Side-chain changes in a minibinder against a muconolactone isomerase domain-containing protein

The target is a muconolactone isomerase domain-containing protein from Actinomycetes, possibly just one domain of it: MRTMLVIHMDTQKASRMIDNNEMAQFMQSALERLRPEAAYFGPHGGARTAFVVIDLEEPSQLPSITEPFFSQLGATIEMFPVMTADDVRTGLQQLASS

The starting design is a 79-residue minibinder: SDEDEKDPSFGFARVMFNIIARQVRREFPGFSEGEFRRLVRARFLSALEVLFGPKRMREIRGKVERAFRRFLREFRRQQ

Predicted complex (target, then binder):
């Protein structure tokens, strides 16, 4: 299922990782593991935030996905399903035939 | 250069470039190469500045610009 992760980084922890030159390696490892369809970065609600789109196949994937962000970045994570334009078209076609 | 490849920021920059470039190709398949380069560069630099911070980004800007040109060249060769 195509899922948006909104990863709000704790400001102090993120700043420490940046100051120690640890953020680049952490995010490289995380993104290589997640293999996201899309990734965006920017301030949101006053915090450094990552917006990452993944294919969440099973709920049992969540601990391995989220724990590094919780433990290393002190993150708060929001998750919700998202659609491409093609997903919307397909869903509307299915709705019309139900 | 080989020294750039050993920098931890280089590995992250490569991952970010590839995600962004693939996404822009999917979203805007009709872009000219100039339009493609311009959008990819803007998103690439923006992402790195958020994650490195403005101070660190100023320190490594030369490396980042070289990395972008290299990654773009590599990406085009694979197209």
């Amino acid at each position: 299922m195509r899922t948006m992760l909104v990863i709000h980084m704790d400001t102090q922890k993120a700043s420490r990782m940046i100051d120690n030159n640890e953020m680049a390696q952490f995010m490289q490892s995380a993104l290589e593991r997640l293999r996201p369809e899309a990734a965006y970065f920017g301030p949101h609600g006053g915090a450094r935030t990552a917006f990452v789109v993944i294919d969440l196949e099973e709920p049992s994937q969540l601990p391995s996905i989220t724990e590094p962000f919780f433990s290393q970045l002190g993150a708060t994570i929001e998750m919700f399903p998202v659609m491409t334009a093609d997903d919307v078209r397909t869903g509307l076609q299915q709705l019309a035939s139900s | 250069s080989d020294e750039d490849e050993k920098d931890p920021s280089f590995g992250f920059a490569r991952v970010m470039f590839n995600i962004i470039a693939r996404q822009v190709r999917r979203e805007f398949p009709g872009f000219s190469e100039g339009e493609f380069r311009r959008l990819v560069r803007a998103r690439f630099l923006s992402a790195l500045e958020v994650l490195f911070g403005p101070k660190r980004m100023r320190e490594i800007r030369g490396k980042v610009e070289r990395a972008f040109r290299r990654f773009l060249r590599e990406f085009r060769r694979q197209q």

The site spans a helical stretch of the target, including M23, A24, M27, Q28, L31 and E32, and strand residues E37 to G42 and R48. The binder meets it mainly through its second helix (F12, V15, M16, I19, Q23, R26) and third helix (V50, L51, F52).

All structures and binding effects here are computed, not measured. Each variant is compared with the parent, the best design so far, and a change is carried forward only if it improves on that parent.

Q: Is R56H, in the binder's fourth helix, a good or bad idea for binding?

A: Neither, really: predicted binding holds steady. Arginine hydrogen-bonds to target N21, whereas histidine only grazes it, so that bond seems dispensable.

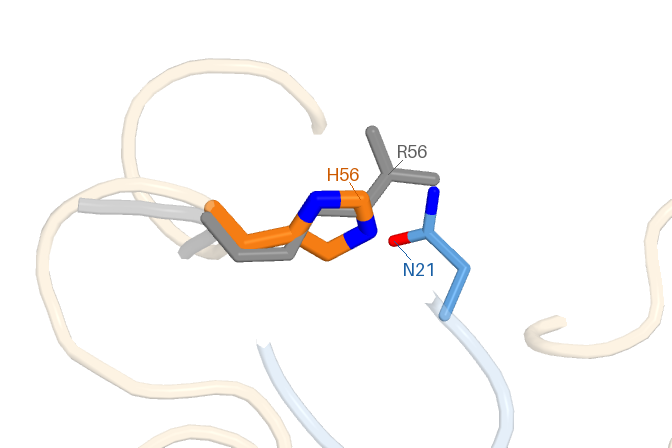
R56H beside target N21, with the old side chain gray, the new one orange and target residues blue. Dashes in these pictures mark polar contacts in a single prediction; the text counts only contacts that most of the models share.

Q: What does G11Y, in the second helix, do to binding?

A: It greatly impairs predicted binding. Glycine just brushes target Q28. With tyrosine the binder cannot be placed reliably, so no contacts explain the loss, though a rigid ring may be hard to accommodate here.

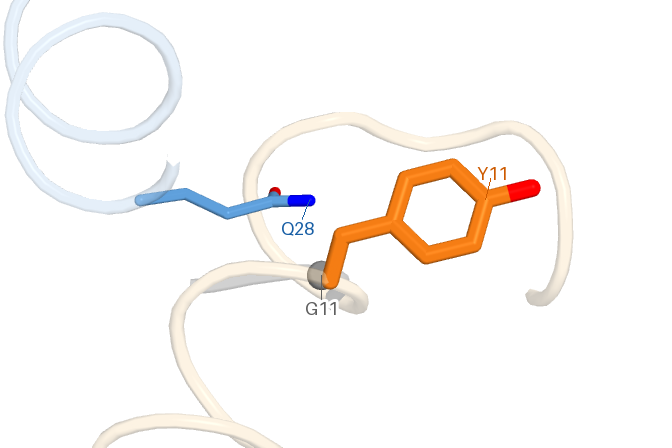
G11Y with target Q28.

Q: Weaker or stronger: the binder with M16L, in the second helix?

A: Much stronger, by prediction, and this variant becomes the parent. Both side chains rest against target F41, and binder R26 gains packing against target E37. Leucine is less flexible than methionine and favors helices, so it may make the same hydrophobic contact at lower cost.

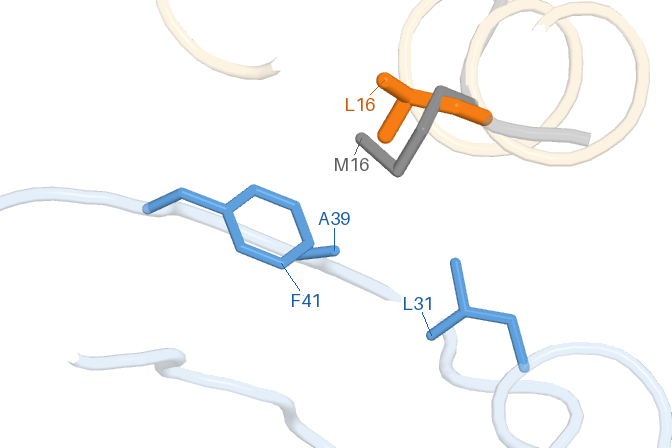
M16L with target L31, A39 and F41.

Q: Does E27F, in the second helix, leave binding increased, decreased or unchanged?

A: Decreased, in the model. Glutamate lightly touches target Y40, and phenylalanine only skims target E37 and T84, probably leaving its ring exposed. Binder R26 also trades its hydrogen bond and packing with target E37 for a salt bridge, and sits near the like-charged target R2.

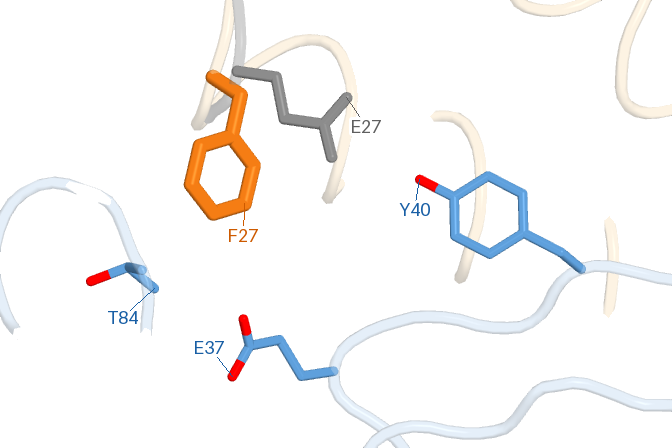
E27F with target E37, Y40 and T84.

Q: Is Q23L, in the second helix, a good or bad idea?

A: A bad idea; predicted binding drops. Leucine keeps glutamine's packing against target A38 and Y40 but cannot hydrogen-bond to Y40. A new salt bridge from binder R26 to target E37 apparently fails to compensate.

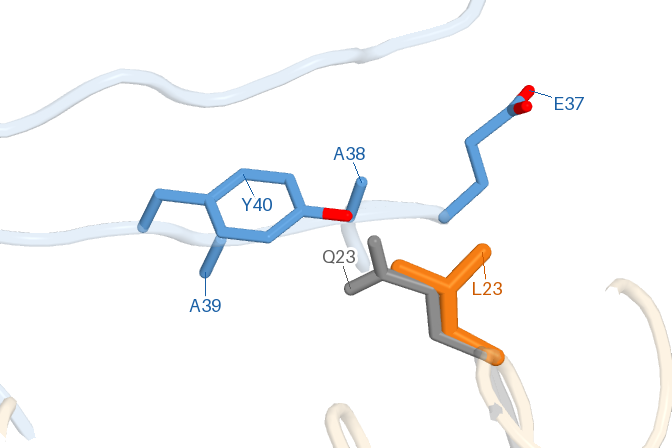
Q23L with target E37, A38, A39 and Y40.

Q: How does R26E, in the second helix, affect binding?

A: It impairs modelled binding. Arginine lies against target E37 and hydrogen-bonds to its backbone, while glutamate makes no lasting contact. It cannot donate that bond, and the acidic E37 may repel it.

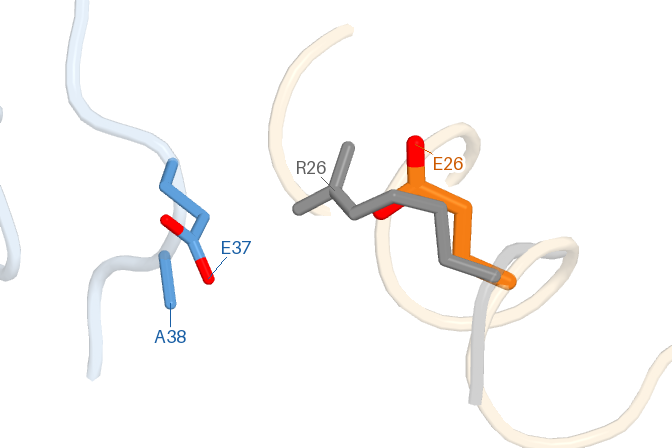
R26E with target E37 and A38.

Q: Is binding weaker or stronger with V50F, in the third helix?

A: Weaker, as computed. Phenylalanine keeps valine's contacts with target F41, G42 and R48, including the backbone hydrogen bond to R48, and also reaches target P43. These contacts do not explain the decline.

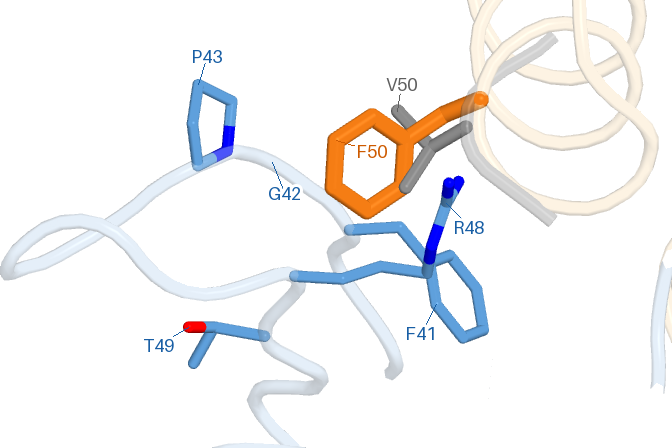
V50F with target F41, G42, P43, R48 and T49.

Q: Increased, decreased or unchanged: binding with V15Y, in the second helix?

A: Sharply decreased, in the prediction. Valine sits against target L31 and E32. Tyrosine adds target Q28 and a hydrogen bond to the L31 backbone, but binder R26 loses its packing against target E37. The ring may be nudging the helix out of its best position.

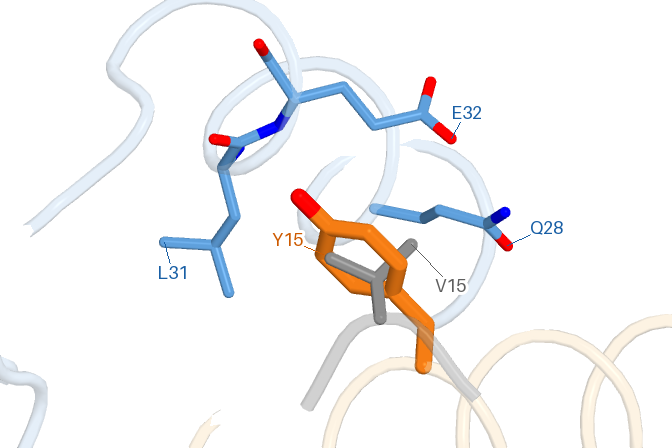
V15Y with target Q28, L31 and E32.

Q: Good idea or bad idea: F12L, in the second helix?

A: A good idea; predicted affinity rises, and the change joins M16L in the parent. Leucine keeps contact with target A24, M27 and Q28, giving up target L31 and a backbone hydrogen bond to Q28. Binder L16 now reaches L31, although binder R26 loses its packing against target E37. The smaller side chain may let the helices fit together better.

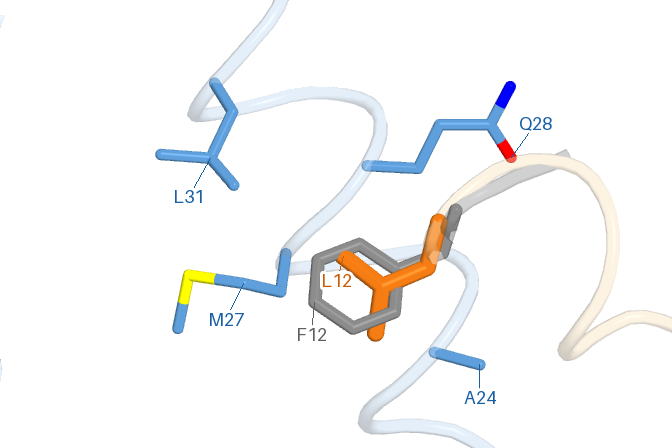
F12L with target A24, M27, Q28 and L31.

Q: What does L51T, in the third helix, do to binding?

A: It severely impairs computed binding. Leucine lies against target M27 and F41, whereas threonine meets only target M23. A short, polar side chain probably leaves this hydrophobic patch poorly filled.

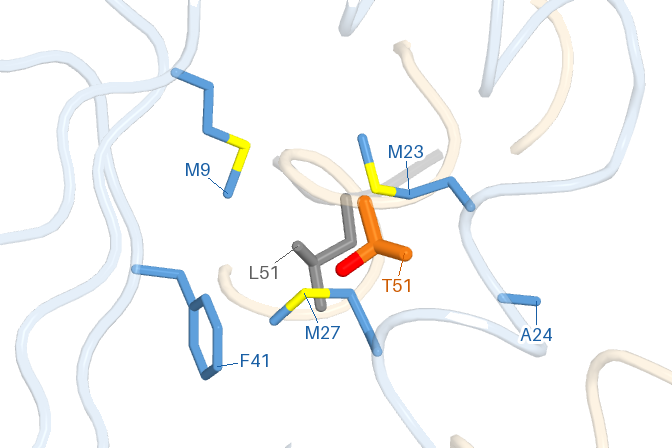
L51T with target M9, M23, A24, M27 and F41.

Q: Weaker or stronger: the binder with A47M, in the third helix?

A: Far weaker, the model predicts. Alanine touches target F41, and methionine adds target Y40. However, binder V50 loses packing against target G42 and R48, and binder L51 loses target M27, suggesting that the longer side chain props the helix away.

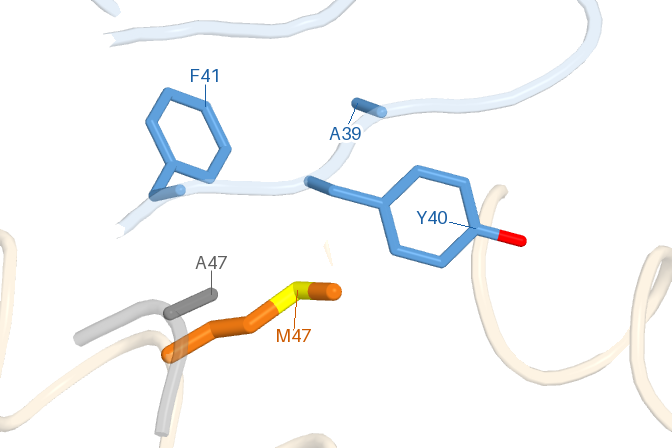
A47M with target A39, Y40 and F41.

Q: Does I19Y, in the second helix, raise binding, lower it or leave it alone?

A: It lowers predicted binding greatly. Isoleucine fits against target L31, P36 and A38. Tyrosine exchanges A38 for target A39 and hydrogen-bonds to the backbones of P36 and A39, while binder F52 loses target A24. Making room for the ring may shift the binder, costing more than the bonds return.

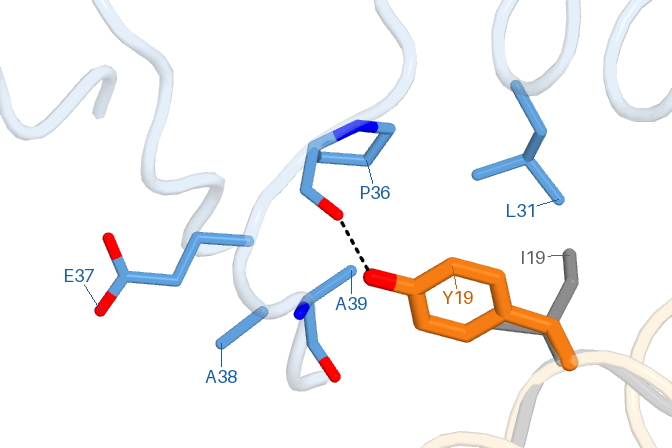
I19Y with target L31, P36, E37, A38 and A39, the old binder laid onto the new pose.

Q: Is G53S, in a binder loop, a good or bad idea?

A: Neither; expected binding stays about level. Glycine and serine both make only glancing contact with target I18, so the hydroxyl seems to add little.

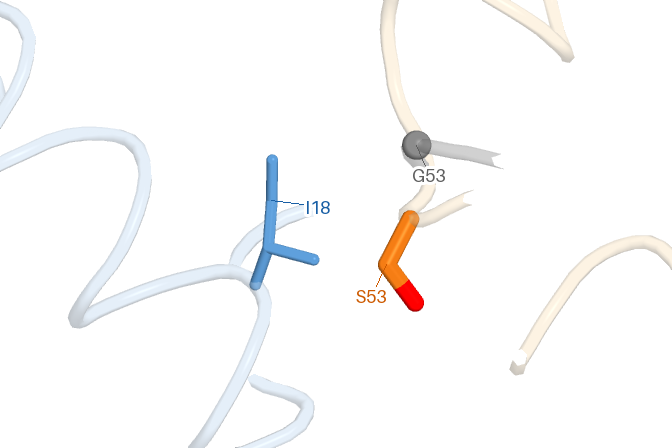
G53S with target I18.

Q: How does G11R, in the second helix, affect binding?

A: It leaves predicted binding about unchanged. Arginine settles against target Q28, which glycine hardly reaches. Binder P8 gains target A24 and Q25, while binder F52 loses A24. Unlike tyrosine, this large side chain is tolerated, perhaps because it can bend.

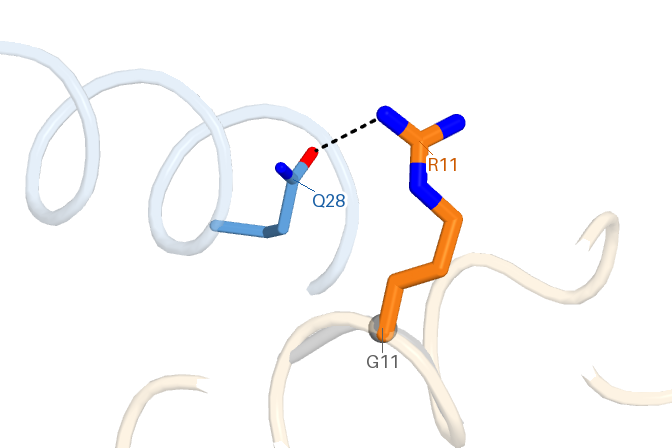
G11R with target Q28.

Q: Is binding weaker or stronger with R43E, in the third helix?

A: Weaker, by prediction. Arginine rests on target Y40, and glutamate scarcely touches it. A long, positive side chain plausibly suits that aromatic ring better than a shorter, negative one.

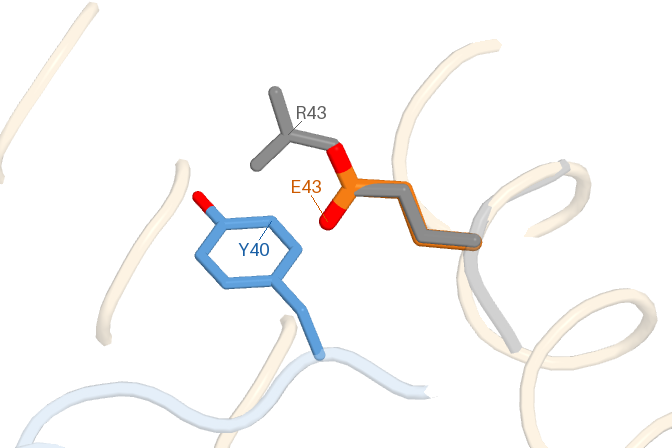
R43E with target Y40.

Q: Increased, decreased or unchanged: binding with F52L, in the third helix?

A: Increased, in the model, so the parent now carries M16L, F12L and F52L. Both side chains contact target A24, and binder I19 loses target A38, so the contacts do not account for the gain.

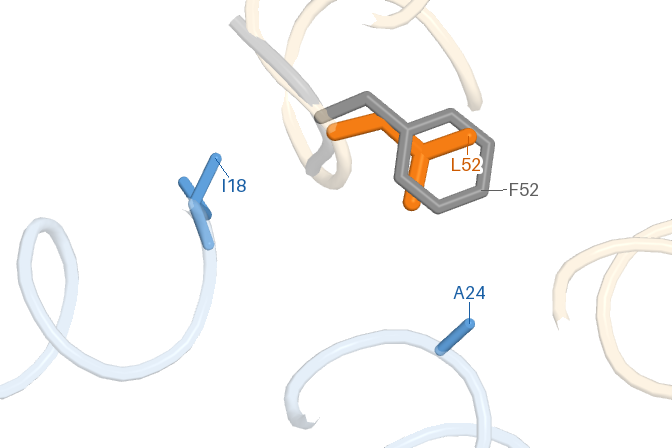
F52L with target I18 and A24.

Q: On this parent, is V50F a good or bad idea?

A: Neither, really: computed binding holds steady. Phenylalanine keeps target F41 and G42 and adds packing against target P43 and R48, but loses the backbone hydrogen bond to R48. Binder I19 regains target A38, and binder E27 hydrogen-bonds to target Y40. The same change fared worse on an earlier parent, so its effect appears to depend on the surrounding residues.

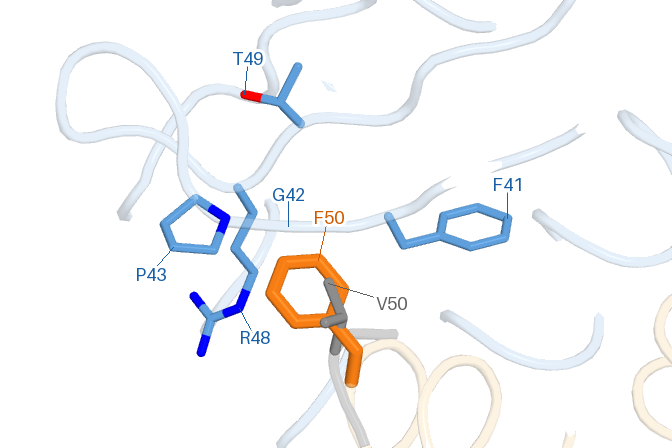
V50F with target F41, G42, P43, R48 and T49.

Q: What does L51Y, in the third helix, do to binding?

A: It greatly impairs modelled binding. Tyrosine keeps leucine's contacts with target M27 and F41 and adds target M9 and M23, but binder V50 loses target G42 and binder L52 loses target A24. Taken with threonine, this suggests a space suited to a medium-sized, nonpolar side chain.

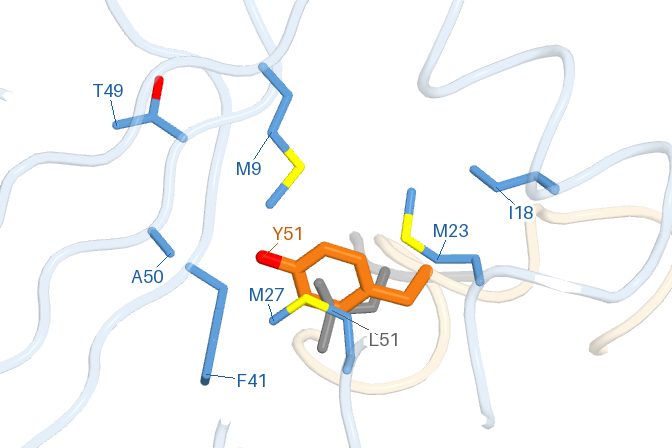
L51Y with target M9, I18, M23, M27 and F41.

Q: Weaker or stronger: the binder with P8E, in a loop?

A: Neither, as predicted. Proline grazes target A24, and glutamate grazes target N21 and A24, as expected of a position at the rim of the interface.

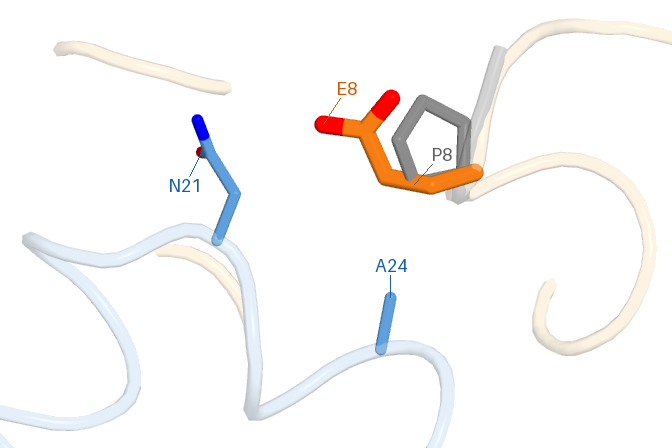
P8E with target N21 and A24.

The best design of the series carries F12L, M16L and F52L. Its interface is modelled with confidence, and its predicted binding is far better than the start's.

Its sequence is: SDEDEKDPSFGLARVLFNIIARQVRREFPGFSEGEFRRLVRARFLSALEVLLGPKRMREIRGKVERAFRRFLREFRRQQ

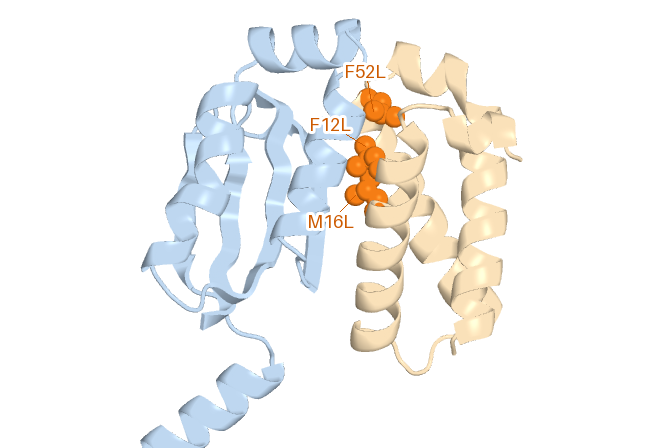
The final complex, with the target pale blue, the binder pale orange and side chains that differ from the start as orange spheres.

For this target, the predictions favor a core of medium-sized aliphatic side chains. In the binder's second helix, L12 covers target A24, M27 and Q28, V15 meets target L31 and E32, L16 spans target L31 and F41, and I19 meets target L31 and P36. In the third helix, the small A47 joins V50 and L51 around target F41, with L51 also reaching target M27 and L52 resting on target A24.

Along the target's strand, they favor polar partners: binder Q23 to hydrogen-bond with target Y40 and the A39 backbone, binder R26 for the backbone of target E37, and arginine at binder position 43. Binder positions 8, 53 and 56 tolerate the changes tried, and position 11 accepts arginine.

The predictions argue against tyrosine at binder positions 11, 15, 19 and 51, methionine at 47, threonine at 51, glutamate at 26 or 43, leucine at 23 and phenylalanine at 27. Phenylalanine at 50 is neutral at best. A larger side chain often adds contacts of its own while other residues lose theirs, so the fit of the whole interface is the better guide.